Researcher: The target is a phage tail assembly protein, with this sequence: MSSFTASRVVDIDGVELTVRELSVADVRKLMQEVSDQDLVNNVLFEDIRLSDLCLMTSVTKSQINDLRPSQLAKLLDACKEVNPHFFGMLGRLSKLHDKP

The starting binder is: SLPEIVRRGIRITATRGVRKLRKAKASGNPKGFPMLVAFGIRYADDALNVMAQFPDSEFTPEERALRAEAQALVAELRQ

Predicted complex (target, then binder):
């Protein structure tokens, strides 16, 4: 069996979702995406917007509205497993040592 | 009124943005750190857009100072 695919199917309480690895173009798109006005979208998670999940997975905005924060956190965990380089980069940026 | 969970999210997200933008500015060459600038602006804008939906009276002086710094850094480094 080979599982070196850039995607994974996950089951979040009966909702099957595909999680995929971002391309370089997708990362550039995330960097350039205009902020929206949705409080929950913008500040629920420390690492990413909720709308970023729609780029990393098959989840829709409608499905996001029906899921609980704990369920979305499980989906985010799967995104981190599939996109270790992207999330590793975010972690490195956040933890850079301050210079005097 | 501003719910506490939203207030906390604003503070965390704005601080994350400001820290990245401060580092980019302190480098003397923010153009050499495009990821740092891009994600710094992204976090700052997300917090600022949420803050804009509440009257200034909902925020502490510290939160208003954070907003002002975020606004200034975004304005400087987006150019």
């Amino acid at each position: 069996m080979s599982s070196f695919t850039a995607s994974r199917v996950v089951d979040i309480d009966g909702v099957e979702l595909t999680v995929r690895e971002l391309s370089v173009a997708d990362v550039r798109k995330l960097m350039q995406e205009v902020s929206d006005q949705d409080l929950v979208n913008n500040v629920l998670f420390e690492d990413i917007r909720l709308s970023d999940l729609c780029l990393m997975t098959s989840v829709t905005k409608s499905q996001i509205n029906d899921l609980r924060p704990s369920q979305l956190a499980k989906l985010l965990d799967a995104c981190k497993e599939v996109n270790p380089h992207f999330f590793g980069m975010l972690g490195r940026l956040s933890k850079l040592h301050d210079k005097p | 009124s501003l719910p506490e969970i939203v207030r906390r999210g604003i503070r965390i997200t704005a601080t994350r943005g400001v820290r990245k933008l401060r580092k980019a500015k302190a480098s003397g060459n923010p153009k050499g750190f495009p990821m740092l600038v891009a994600f710094g602006i992204r976090y700052a804008d997300d917090a600022l857009n949420v803050m804009a939906q509440f009257p200034d009276s909902e925020f502490t002086p510290e939160e208003r100072a954070l907003r002002a710094e975020a606004q200034a850094l975004v304005a400087e480094l987006r150019q």

Modeller: All structures and binding changes discussed here are computed predictions, not experimental observations.

Researcher: What does I5W do in the binder's first helix?

Modeller: Predicted affinity increases. Ile5 has no lasting contact with the target, whereas Trp5 rests against the target's Val40. The larger ring probably reaches a hydrophobic surface that isoleucine is too short to cover. I5W is carried forward in the current lead.

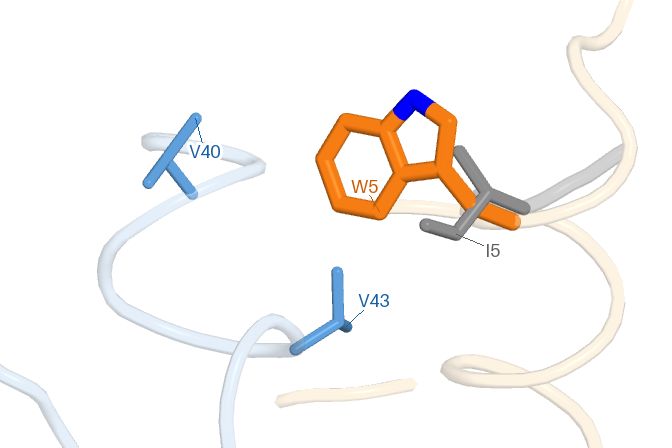
I5W near target Val40 and Val43, with the old side chain gray, the new one orange and target residues blue. Here and below, any dashes link polar atoms that lie close in one sampled model; the description keeps to bonds found in a majority of the models.

Researcher: And T13K, further along that helix?

Modeller: It ranks far better and joins the current lead. Thr13 only grazes target Asn42 and Val43. Lys13 hydrogen-bonds to the backbone of Asn42 and lies against target Glu46, so its length and positive charge seem to suit this acidic loop. Other contacts appear too, including a salt bridge from binder Arg8 to Glu46.

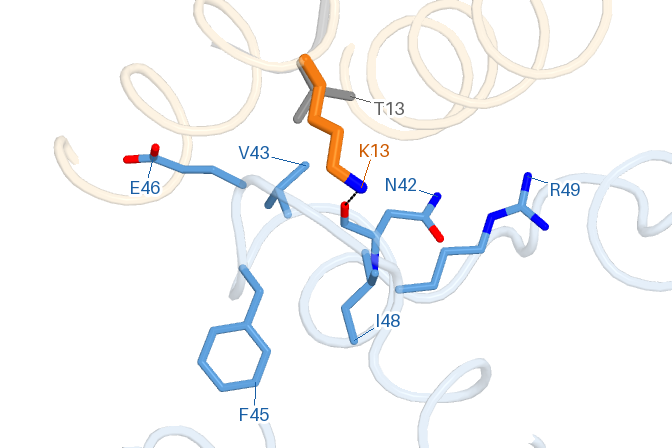
T13K with target Asn42, Val43, Glu46 and Ile48.

Researcher: How does V6E+I10L, also in the first helix, compare?

Modeller: That variant is expected to be a weaker binder, so it is set aside. Position 6 still touches target Leu39, and position 10 still skims target Val43. Placing a charged glutamate against leucine may be costly, and binder Asn49 also loses its hydrogen bond to target Ser35. This step cannot separate the two mutations.

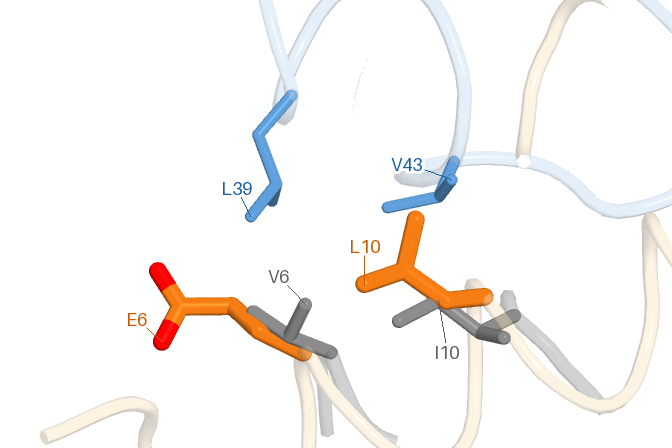
V6E+I10L beside target Leu39 and Val43.

Researcher: What happens with G9S+K23L?

Modeller: Predicted affinity is about the same, and neither is kept. In the first helix, Ser9 hydrogen-bonds to the backbone of target Val43, which glycine hardly reaches. Leu23 settles against target Leu96 and His97, where the lysine only brushes Arg92 and Leu93. Losses elsewhere may offset these gains, including the salt bridge from binder Arg16 to target Glu46.

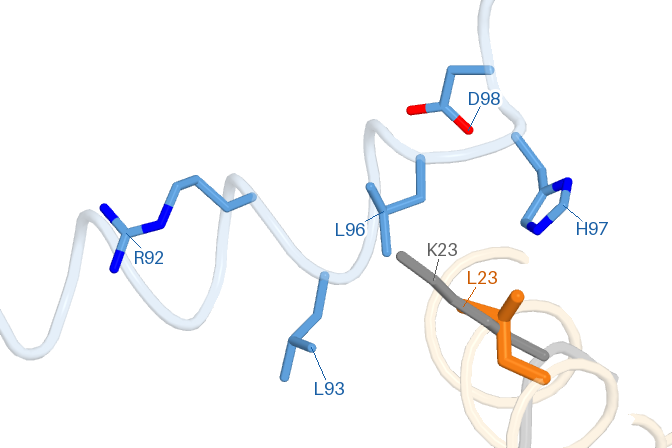
K23L among target Arg92, Leu93, Leu96 and His97.

Researcher: In the second helix, what about L36F+Y43R?

Modeller: The pair ranks far worse than the current lead. Phe36 keeps the contact with target Leu93 and adds Leu96. Tyr43, however, lies against target Asp47 and hydrogen-bonds to its backbone, and Arg43 does neither. Binder Arg16 and Lys20 lose hydrogen bonds as well. I suspect the missing tyrosine, though both mutations could contribute.

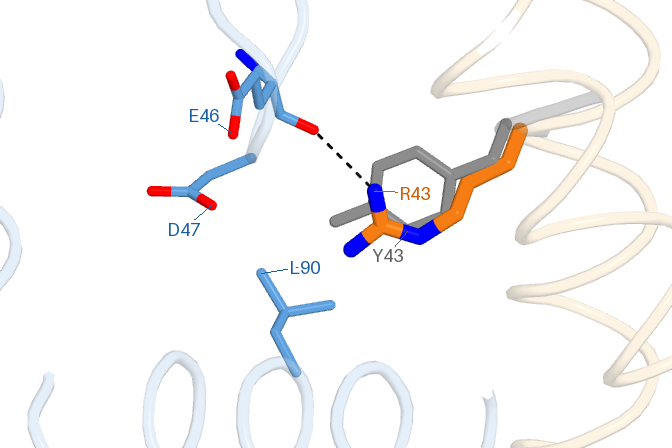
Y43R with target Glu46, Asp47 and Leu90.

Researcher: Back in the first helix, how does I12A+K20M fare?

Modeller: It is expected to be a stronger binder, and both mutations enter the current lead. Ala12 touches target Glu46, as isoleucine does. Met20 gives up lysine's hydrogen bond to target Ser94 but lies against both Leu93 and Ser94, and an uncharged chain plausibly suits that leucine. Binder Lys23 gains hydrogen bonds to the backbone of target Leu93 and Lys95, while binder Arg8 and Arg16 lose their salt bridges to Glu46. Neither mutation can take the credit alone.

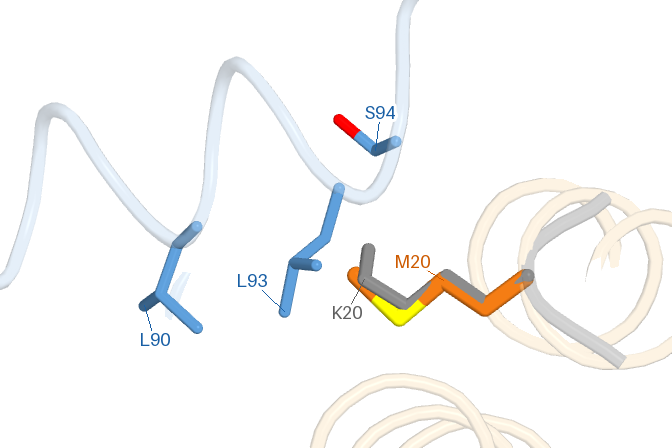
K20M beside target Leu90, Leu93 and Ser94.

Researcher: What does Y43V do by itself?

Modeller: Predicted affinity decreases sharply, so tyrosine stays. Val43 makes no stable contact with the target, giving up both the packing and the backbone hydrogen bond at target Asp47. Valine is short and has no hydroxyl. Together with the arginine variant, this suggests that the site needs tyrosine's rigid reach and polar tip.

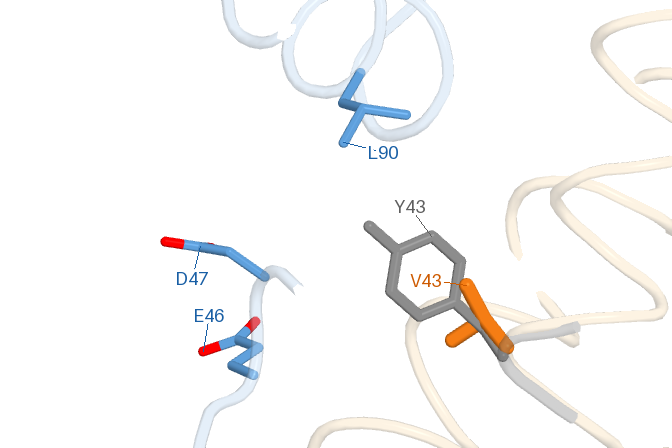
Y43V with target Glu46, Asp47 and Leu90.

Researcher: And K23M+F39Y, one mutation in each helix?

Modeller: This ranks worse and is dropped. Met23 still touches target Leu96 but cannot make lysine's hydrogen bonds to the target backbone. Tyr39 keeps phenylalanine's contacts with target Leu30, Met31, Phe86 and Leu90, and adds a hydrogen bond to the backbone of Val27. The cost could come from losing the lysine's bonds, from burying a hydroxyl among hydrophobic residues, or from both.

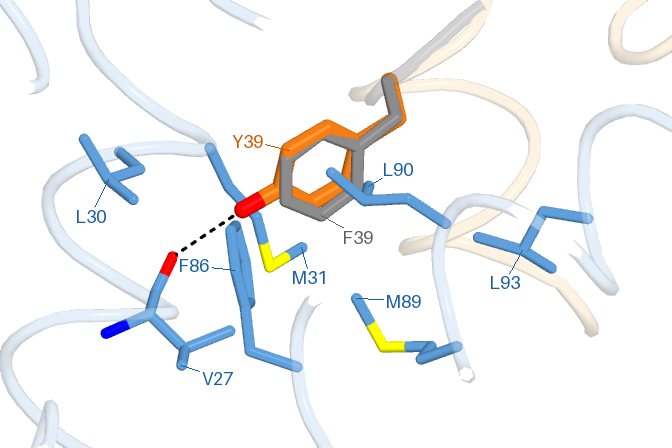
F39Y among target Val27, Leu30, Met31, Phe86 and Leu90.

Researcher: R16K keeps the positive charge in the first helix. What is the result?

Modeller: It ranks about level with the current lead, which keeps arginine. Both residues hydrogen-bond to the backbone of target Glu46, so either seems able to fill that role. Lys16 adds a salt bridge to target Asp47 and a contact with Ser94, while binder Trp5 loses touch with target Val40.

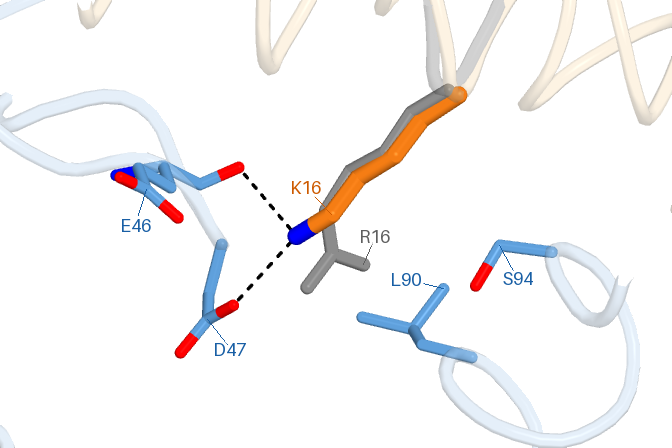
R16K near target Glu46, Asp47 and Ser94.

Researcher: What about D45A in the second helix?

Modeller: Predicted affinity hardly moves, and the mutation is not adopted. Aspartate and alanine each make only glancing contact with target Ser35, so this side chain probably contributes little to the interface.

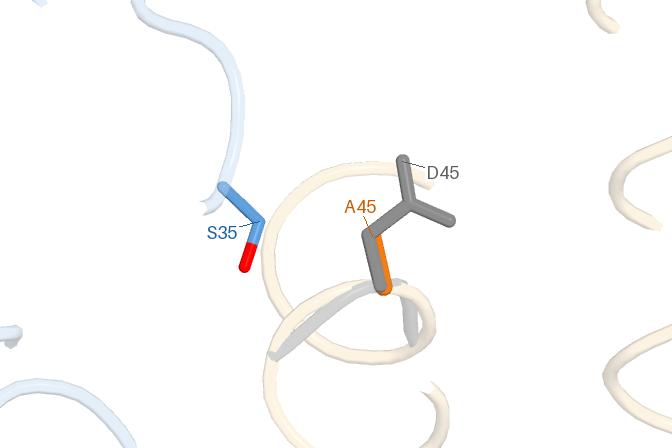
D45A beside target Ser35.

Researcher: How does R16W+R42T do, replacing an arginine in each helix?

Modeller: It is expected to be a far weaker binder, so both arginines remain. Trp16 touches target Asp47, Leu90 and Ser94 but loses the hydrogen bond to the Glu46 backbone. Binder Arg42 forms a salt bridge with target Asp52 and a hydrogen bond to the backbone of Leu30, and the short Thr42 makes neither. The change also removes a positive charge close to target Arg49, but the lost polar bonds appear to outweigh any relief. How the cost divides between the mutations is unknown.

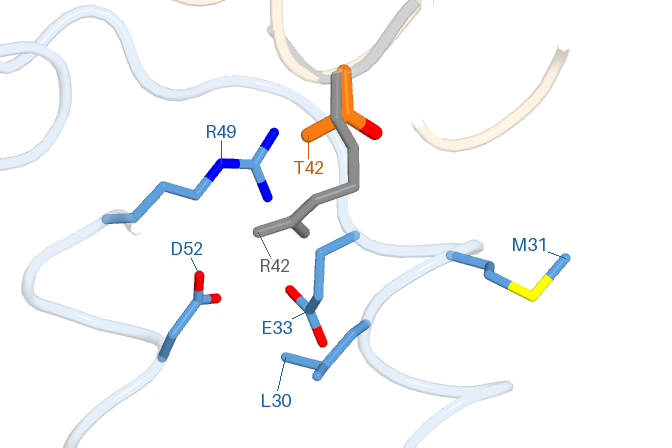
R42T with target Leu30, Met31, Arg49 and Asp52.

Researcher: What does L36Y change?

Modeller: The ranking is essentially unchanged, and Leu36 stays. Tyr36 keeps the contact with target Leu93 and also reaches Pro100, while binder Met35 and Phe39 pick up contacts with Leu93. Pro100 ends the target chain and may be too mobile to offer much.

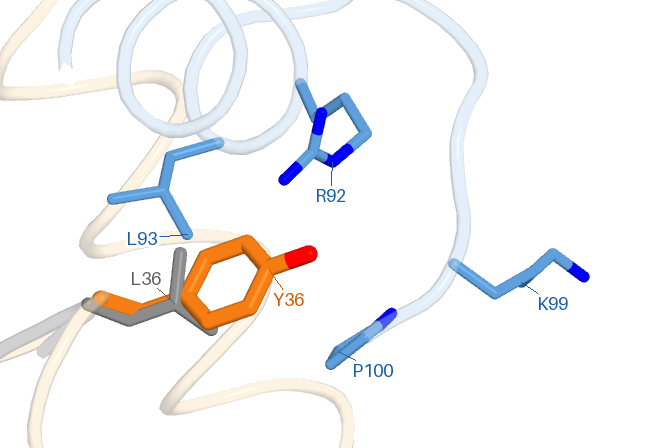
L36Y near target Leu93 and Pro100.

Researcher: And R22K in the first helix?

Modeller: That is expected to bind about as well as the current lead, and it is not kept. Neither side chain holds a contact with the target. Binder Arg16 loses its hydrogen bond to the backbone of target Glu46 at no evident cost, which suggests that this bond is dispensable.

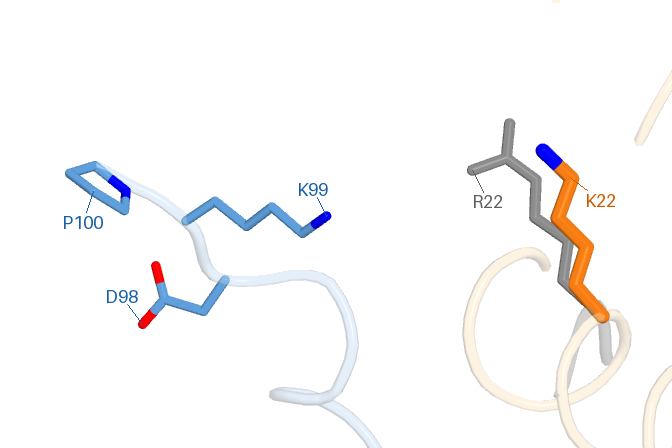
R22K with target Asp98, Lys99 and Pro100.

Researcher: What is the effect of F39V?

Modeller: Predicted affinity decreases, so Phe39 is retained. Valine still touches target Met31 and Leu90 and adds Leu93, but loses Leu30 and Phe86. It probably underfills the hydrophobic pocket that these helical residues form. Binder Lys23 also loses its hydrogen bonds to the target backbone.

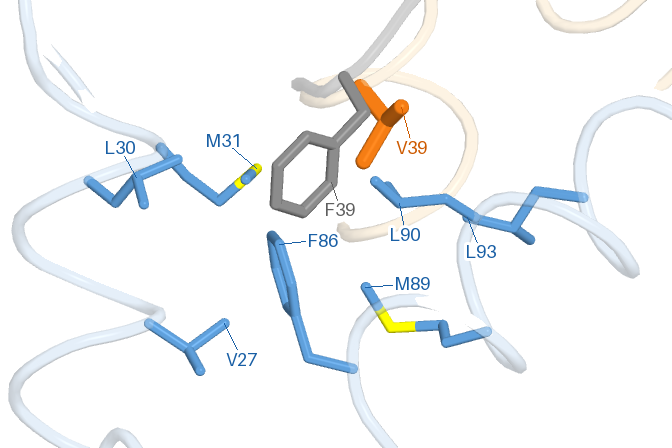
F39V among target Leu30, Met31, Phe86, Leu90 and Leu93.

Researcher: How about R16K+R22N?

Modeller: It ranks about the same, leaving the current lead in place. Lys16 again keeps the hydrogen bond to the backbone of target Glu46, pairs with Asp47 and touches Ser94. Asn22, like the arginine, does not engage the target. This agrees with the single mutations at both positions.

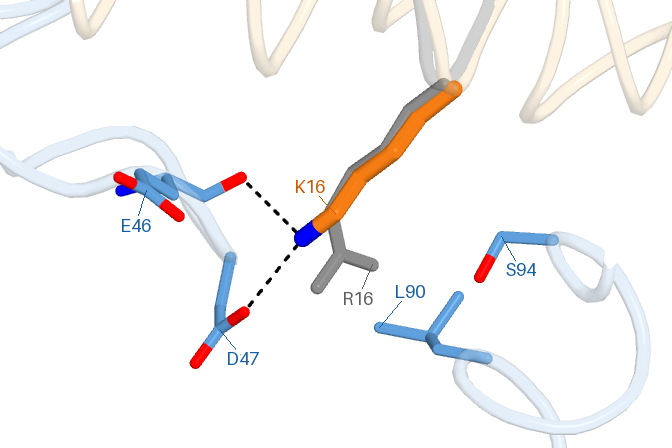
R16K alongside target Glu46, Asp47 and Ser94.

Researcher: What happens with L36I+D46W in the second helix?

Modeller: Predicted affinity decreases greatly, and neither is kept. Ile36 touches target Leu93 just as leucine does. Binder Asp46 takes part in hydrogen bonds with target Ser35 and Asn42 and forms a salt bridge with Arg49. Trp46 lies against target Asn42, Ile48 and Arg49 but makes none of those bonds. Losing that polar network is the likelier cause, although this step does not isolate it.

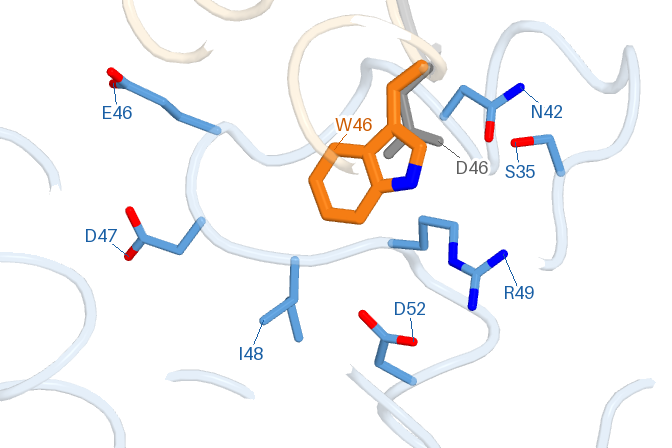
D46W with target Ser35, Asn42, Ile48 and Arg49.

Researcher: Which design ranks best overall?

Modeller: The one carrying I5W+I12A+T13K+K20M. It is expected to be a far stronger binder than the start, and its interface is predicted with confidence. Its sequence is: SLPEWVRRGIRAKATRGVRMLRKAKASGNPKGFPMLVAFGIRYADDALNVMAQFPDSEFTPEERALRAEAQALVAELRQ

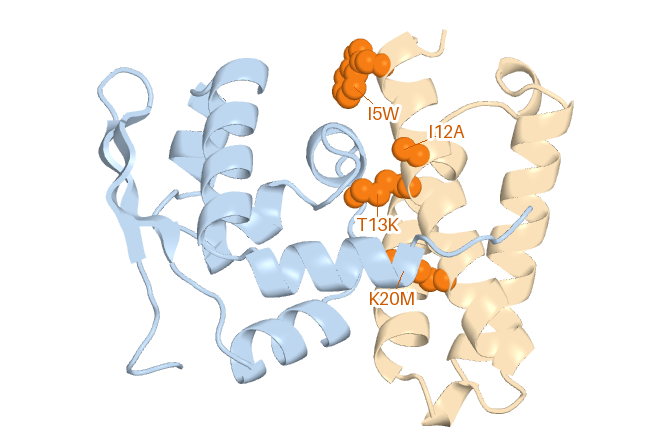
The whole final complex, with the target pale blue, the binder pale orange and side chains that differ from the start as orange spheres.

Researcher: So what does this target want from a binder?

Modeller: On the binder's first helix, the predictions favor a large hydrophobic residue at position 5, where tryptophan covers target Leu39, Val40, Val43 and Leu44 in the final design. They also favor a long, positive hydrogen-bond donor at 13, facing the target's Asn42 backbone and Glu46. A small residue at 12 and methionine at 20 are favored as a pair.

On the second helix, they favor phenylalanine at 39, filling the pocket around target Leu30 and Phe86, and tyrosine at 43, reaching target Asp47. Binder Arg42 and Asp46 seem worth keeping opposite target Asp52 and Arg49, as does binder Lys23, although that evidence comes from paired mutations.

The predictions argue against shrinking 39 or 43 and, less certainly, against a charge at 6, a hydroxyl at 39 or a bulky aromatic at 46. Little seems to be gained from lysine at 16, tyrosine at 36 or the changes tried at the peripheral positions 22 and 45.